# Substitutions in a nanobody directed at a Paenibacillus PepSY domain-containing protein

Target, a PepSY domain-containing protein from Paenibacillus: MEKQAKISKEKSNALALEQVKGTVNQTELEDENGAIVYSVEITNNKKEVTEVKVDAVTGKIVKVEKADASDSDSNQAEDTETADE

Starting nanobody, numbered sequentially: QVQLVESGGGLVQPGGSLRLSCAASGSISNIISSGWYRQAPGKQRELVAHINVVGFTNYADSVKGRFTISRDNAKNTVYLQMNSLKPEDTAVYYCNERHMDYNSRTGTWTLGDDSWGQGTQVTVSS

All structures and binding effects described here were computed, and none was measured experimentally.

## 1. p.Ile32Tyr/p.His50Asn

In our computational screen, p.Ile32Tyr/p.His50Asn was predicted to weaken binding greatly relative to the starting design, the first incumbent. Nanobody Ile32 (CDR1) had rested against Ala14 and Glu18 of the target helix, while His50 (CDR2) hydrogen-bonded to Glu18. Crowding or loss of that bond may have been responsible, but the mutant could not be placed reliably.

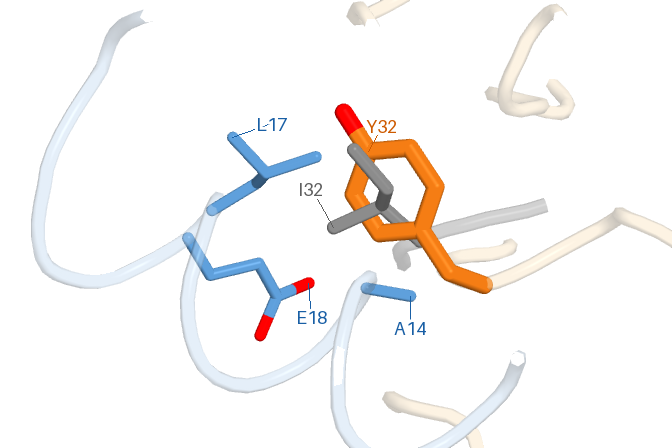
The p.Ile32Tyr substitution (old side chain gray, new orange) with target Ala14, Leu17 and Glu18 (blue). These views use one predicted model apiece and draw its polar contacts as dashes; the description keeps to bonds found in a majority of the models.

## 2. p.Ile31Met/p.Leu111Trp

The predicted effect of p.Ile31Met/p.Leu111Trp on binding was strongly negative. Nanobody Ile31 (CDR1) had only grazed target Ala14, whereas Leu111 (CDR3) lay against target Lys21 and formed a backbone hydrogen bond with Gly22. Tryptophan may have been too bulky for this pairing, although no dependable complex emerged.

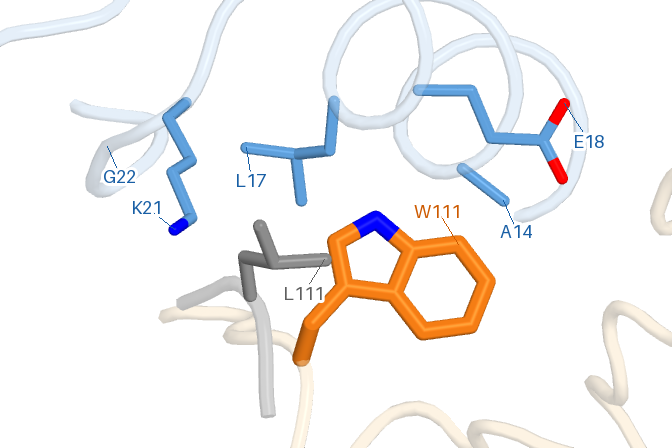
The p.Leu111Trp substitution with target Leu17, Glu18, Lys21 and Gly22.

## 3. p.Val53Gln/p.Thr110Leu

The p.Val53Gln/p.Thr110Leu mutant was computed to bind far less strongly than the incumbent, and its orientation was uncertain. Glutamine introduced a polar group where nanobody Val53 (CDR2) had met target Lys11 and Leu15. Leucine removed the hydroxyl of Thr110 (CDR3), a hydrogen-bond partner of target Thr23. Either change could have been costly.

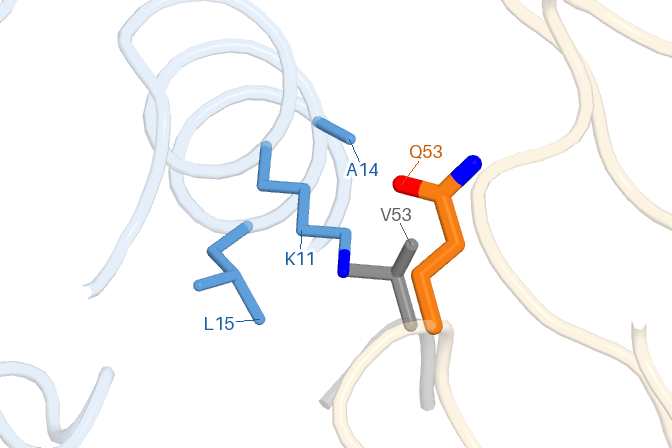
The p.Val53Gln substitution, overlaid on the earlier pose, with target Lys11, Ala14 and Leu15.

## 4. p.Phe56Ser/p.Gly112Ala

The modeled complex suggested that p.Phe56Ser/p.Gly112Ala left binding about the same, so the incumbent was retained. Serine gave up the contact between nanobody Phe56 (CDR2) and target Lys60, and position 112 (CDR3) made no lasting contact before or after. The aromatic contact appeared dispensable, unless alanine compensated indirectly.

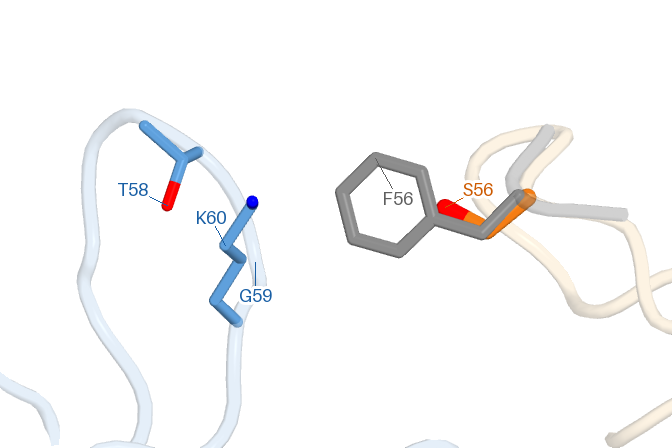
The p.Phe56Ser substitution with target Thr58, Gly59 and Lys60.

## 5. p.Ser33Arg/p.Met100Phe

Our calculations indicated that p.Ser33Arg/p.Met100Phe strongly disfavored complex formation. Nanobody Ser33 (CDR1) had hydrogen-bonded to target Glu18, and Met100 (CDR3) had stretched across target Glu10, Asn13, Ala14 and Leu17. Although arginine could in principle pair with glutamate, both replacements may have fitted poorly against the helix. No reliable binding mode was found.

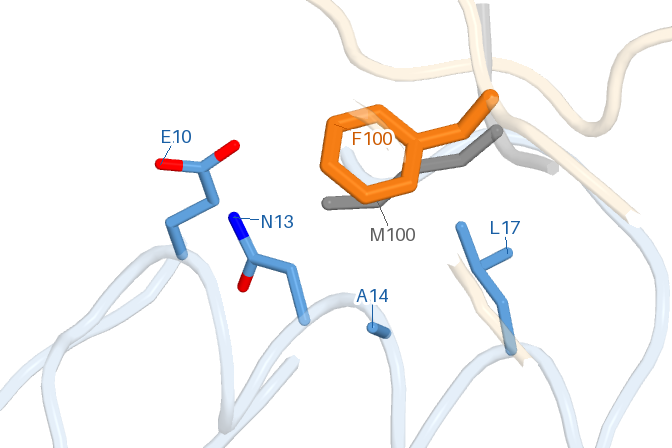
The p.Met100Phe substitution with target Glu10, Asn13, Ala14 and Leu17.

## 6. p.Ser33Met

In our screen, p.Ser33Met was predicted to weaken binding, and the mutant's placement was doubtful. Methionine could not reproduce serine's hydrogen bond to target Glu18 and, like arginine, probably needed more room than the site offered.

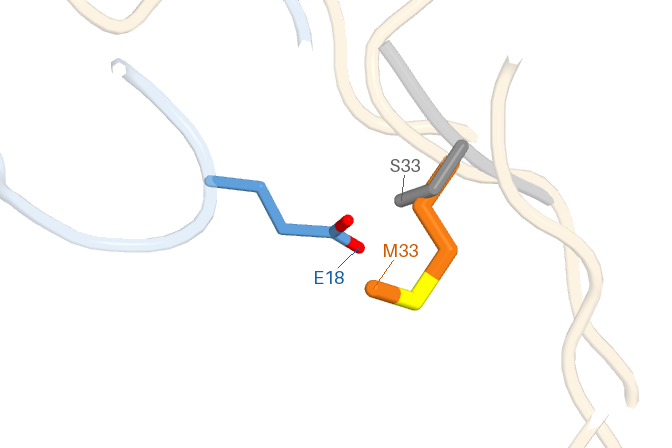
The p.Ser33Met substitution, overlaid on the earlier pose, with target Glu18.

## 7. p.Met100Ile

The computed effect of p.Met100Ile on binding was negative. The flexible, unbranched methionine had followed the target helix from Glu10 to Leu17. Shorter, β-branched isoleucine probably could not cover that surface, though no trustworthy structure was available to confirm this.

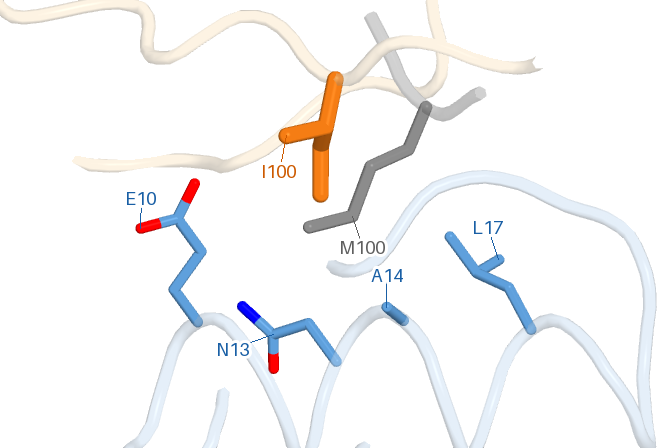
The p.Met100Ile substitution with target Glu10, Asn13, Ala14 and Leu17.

## 8. p.Arg98Lys/p.Thr110Ser

The p.Arg98Lys/p.Thr110Ser mutant was predicted to bind more strongly and became the incumbent. In CDR3, Lys98 brushed target Glu18, whereas arginine had made no persistent contact. Nanobody Ser110 touched target Thr23 without threonine's hydrogen bond, and Leu111 lost its backbone bond to target Gly22. Charge attraction to Glu18 may have helped, but the contacts did not readily explain the gain.

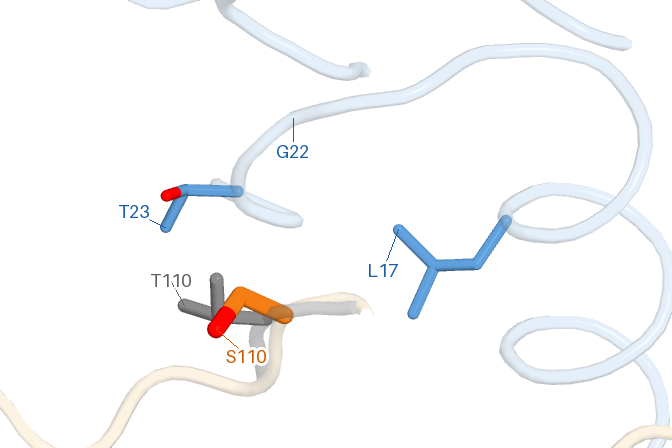
The p.Thr110Ser substitution with target Leu17, Gly22 and Thr23.

## 9. p.Phe56Gly

Modeling suggested that p.Phe56Gly loosened binding relative to the new incumbent. Contact with target Lys60 disappeared, but the same loss had been tolerated in mutant 4. Glycine may additionally have made CDR2 too flexible, although the two mutants also differed elsewhere.

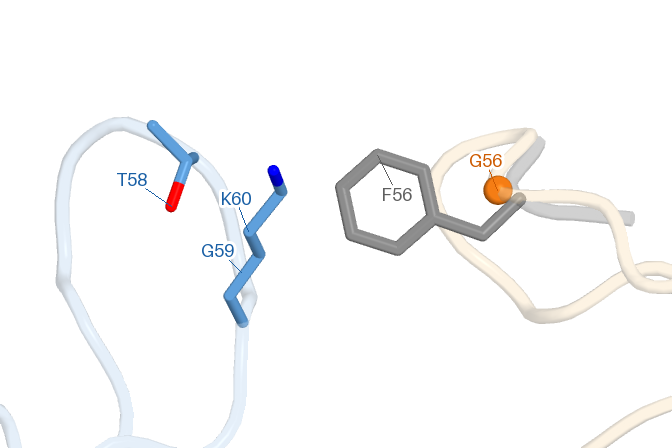
The p.Phe56Gly substitution with target Thr58, Gly59 and Lys60.

## 10. p.Asn30Tyr

Our calculations indicated that p.Asn30Tyr was roughly neutral toward complex formation, and the incumbent stood. In CDR1, asparagine had scarcely reached target Glu10, while tyrosine lay against Glu10 and Ala14. Nanobody Met100 also regained contact with target Glu10, and Leu111 its backbone bond to target Gly22. These additions brought no evident benefit.

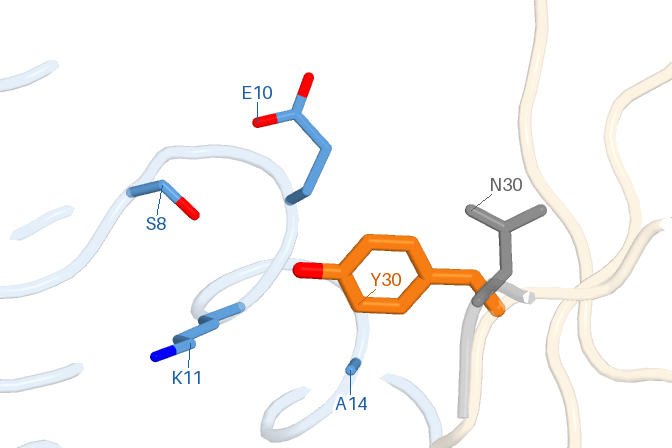
The p.Asn30Tyr substitution with target Ser8, Glu10, Lys11 and Ala14.

## 11. p.Leu111Thr

In our screen, p.Leu111Thr was predicted to strengthen binding, and it was carried forward. Threonine kept the contact with target Lys21, restored the backbone pairing with Gly22 and added a side-chain hydrogen bond to the Gly22 backbone. Nanobody Ser110 also gained a hydrogen bond to target Thr23. A small hydroxyl-bearing residue apparently suited this accessible stretch of target backbone.

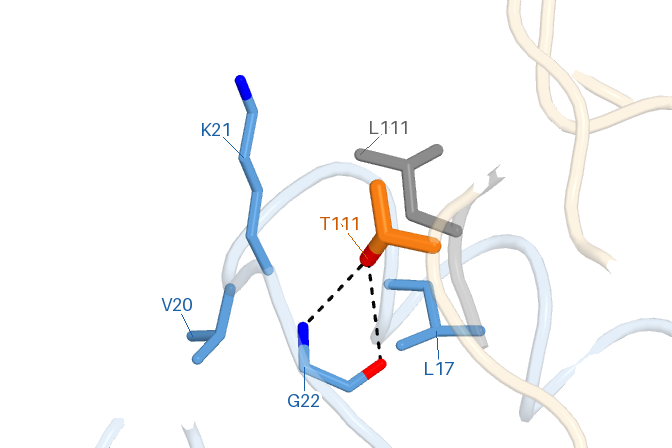
The p.Leu111Thr substitution with target Leu17, Val20, Lys21 and Gly22.

## 12. p.Val54Arg

The predicted effect of p.Val54Arg on binding was negative. In CDR2, valine had nestled against target Ile7 and Leu15, whereas arginine lay against Gly59 and Lys60. Nanobody Asn52 gained packing and a hydrogen bond with target Glu18, but Ser33 lost its bond to that residue and Phe56 left target Lys60. The rearrangement seemingly failed to repay the lost hydrophobic contact.

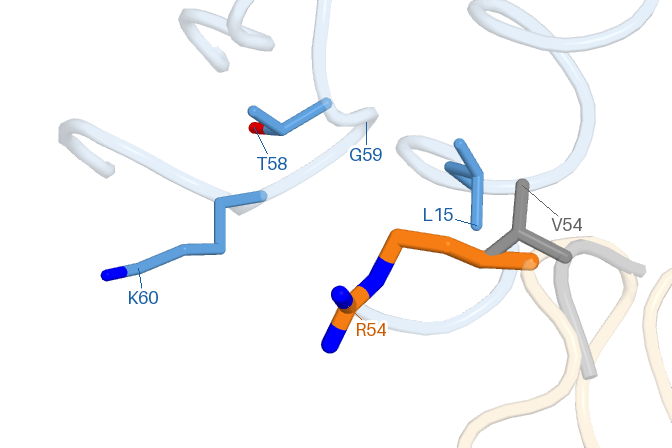
The p.Val54Arg substitution, with the old binder overlaid on the new pose, beside target Leu15, Thr58, Gly59 and Lys60.

## 13. p.Val54Gln/p.Thr108Phe

The p.Val54Gln/p.Thr108Phe mutant was computed to bind far less strongly than the incumbent and had no well-defined orientation. A longer, polar residue again replaced the valine beside target Ile7 and Leu15, while a bulky ring replaced Thr108 (CDR3) beside target Thr23. Their contributions could not be separated.

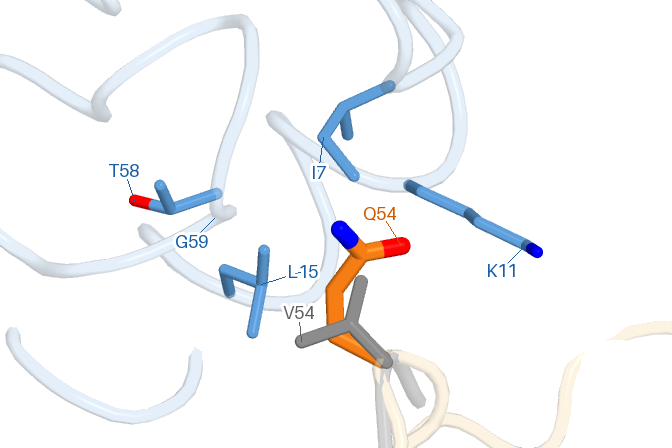
The p.Val54Gln substitution, overlaid on the earlier pose, with target Ile7, Lys11 and Leu15.

## 14. p.Asn30Tyr/p.Gly55Asp

The modeled complex suggested that p.Asn30Tyr/p.Gly55Asp tightened binding, and this mutant became the incumbent. Nanobody Tyr30 met target Glu10, where asparagine had made no stable contact. Position 55 (CDR2) did not engage the target as either residue. Because tyrosine alone had been neutral earlier, the gain may have required an indirect effect of Asp55 or the presence of Thr111.

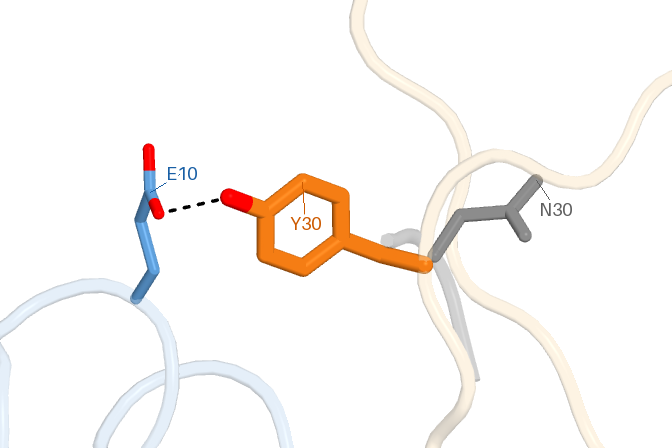
The p.Asn30Tyr substitution with target Glu10.

## 15. p.Ile31Leu/p.Met100Ser

Our calculations indicated that p.Ile31Leu/p.Met100Ser disfavored complex formation. Nanobody position 31 still only skimmed target Ala14. Ser100 reduced methionine's broad coverage of the helix to a faint touch on target Leu17, and nanobody Trp109 lost its packing against target Val24. Shortening residue 100 was therefore the likelier cause.

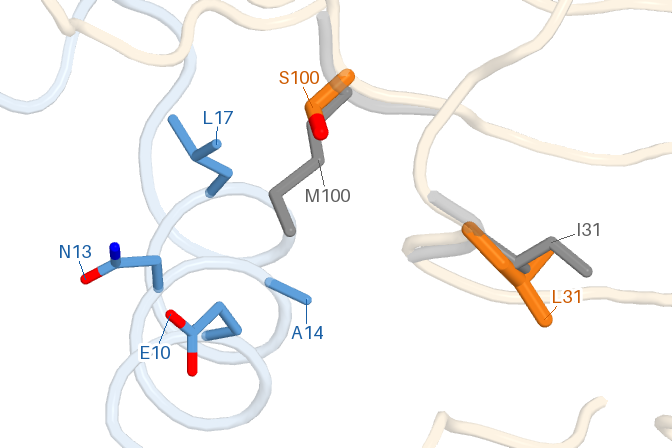
The p.Ile31Leu/p.Met100Ser substitutions with target Glu10, Asn13, Ala14 and Leu17.

## 16. p.Phe56Arg/p.Thr111Val

In our screen, p.Phe56Arg/p.Thr111Val was predicted to weaken binding greatly. Nanobody Arg56 kept contact with target Lys60 and added a hydrogen bond to the Thr58 backbone. Val111, however, exchanged the contact with target Lys21 and the bonds to Gly22 for packing against Leu17, and nanobody Ser33 lost its bond to target Glu18. Valine resembles threonine in shape, so the missing hydroxyl was a plausible cause, though arginine may have contributed.

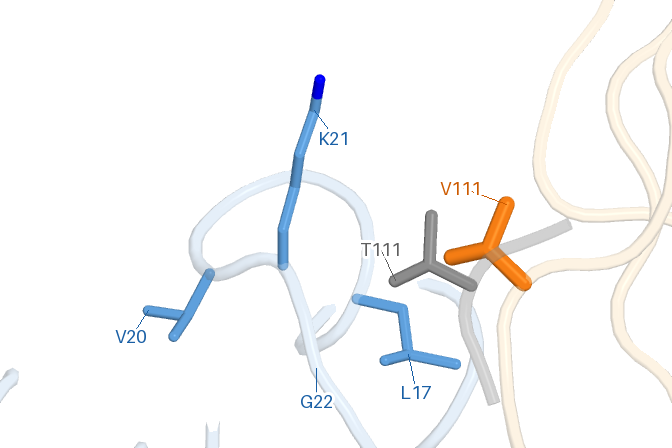
The p.Thr111Val substitution with target Leu17, Val20, Lys21 and Gly22.

## 17. p.Thr111Leu

The computed effect of the reversion p.Thr111Leu on binding was negative. Leucine preserved the contact with target Lys21 and the backbone pairing with Gly22, but lacked the side-chain hydrogen bond. This supported the inference that threonine's advantage lay in its hydroxyl.

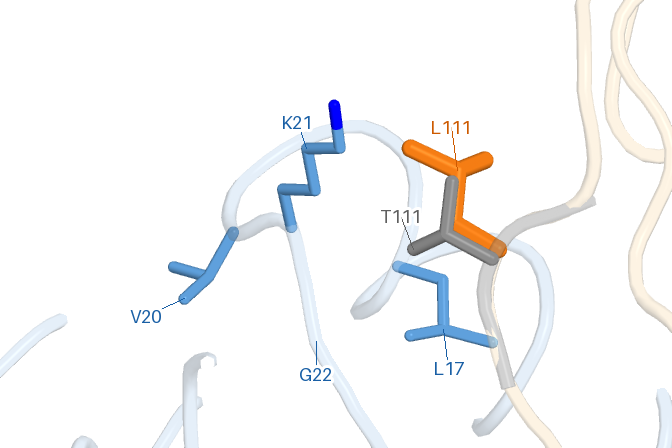
The p.Thr111Leu substitution with target Leu17, Val20, Lys21 and Gly22.

## Final design and target preferences

The best design was mutant 14, which carried p.Asn30Tyr/p.Gly55Asp/p.Arg98Lys/p.Thr110Ser/p.Leu111Thr and was predicted to bind far more strongly than the starting nanobody, through a confidently modeled interface.

Final sequence: QVQLVESGGGLVQPGGSLRLSCAASGSISYIISSGWYRQAPGKQRELVAHINVVDFTNYADSVKGRFTISRDNAKNTVYLQMNSLKPEDTAVYYCNEKHMDYNSRTGTWSTGDDSWGQGTQVTVSS

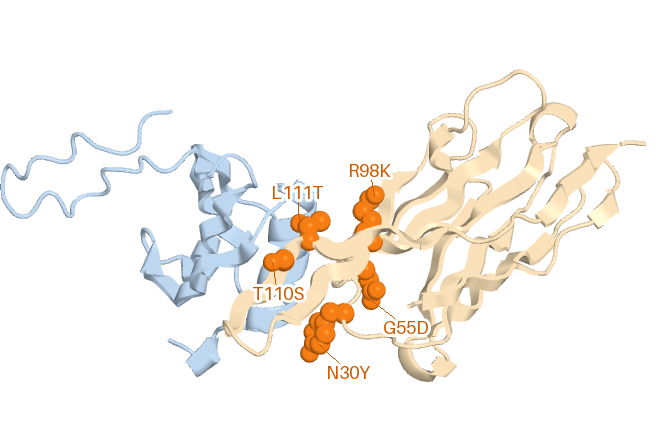
The final complex, with the target pale blue, the nanobody pale orange and the substituted side chains as orange spheres.

The predictions favored a binder that covered the target helix and paired CDR3 with the adjoining Gly22–Val24 segment. On the helix, they favored long, flexible methionine at nanobody position 100, compact hydrophobic residues at 32, 53 and 54, and Ser33 and His50 as hydrogen-bond partners for target Glu18. Positions 32, 50 and 53 were tested only in combinations. Along the adjoining segment, nanobody Trp109 supplied backbone pairing, a small hydroxyl residue at 110 met target Thr23, and threonine at 111 gave the clearest individual gain. Nanobody Lys98 with Ser110, and Tyr30 with Asp55, were favored as pairs.

The predictions argued against long side chains at nanobody position 33, long polar ones at 54, glycine at 56, short, branched or aromatic replacements at 100, and hydrophobic residues at 111.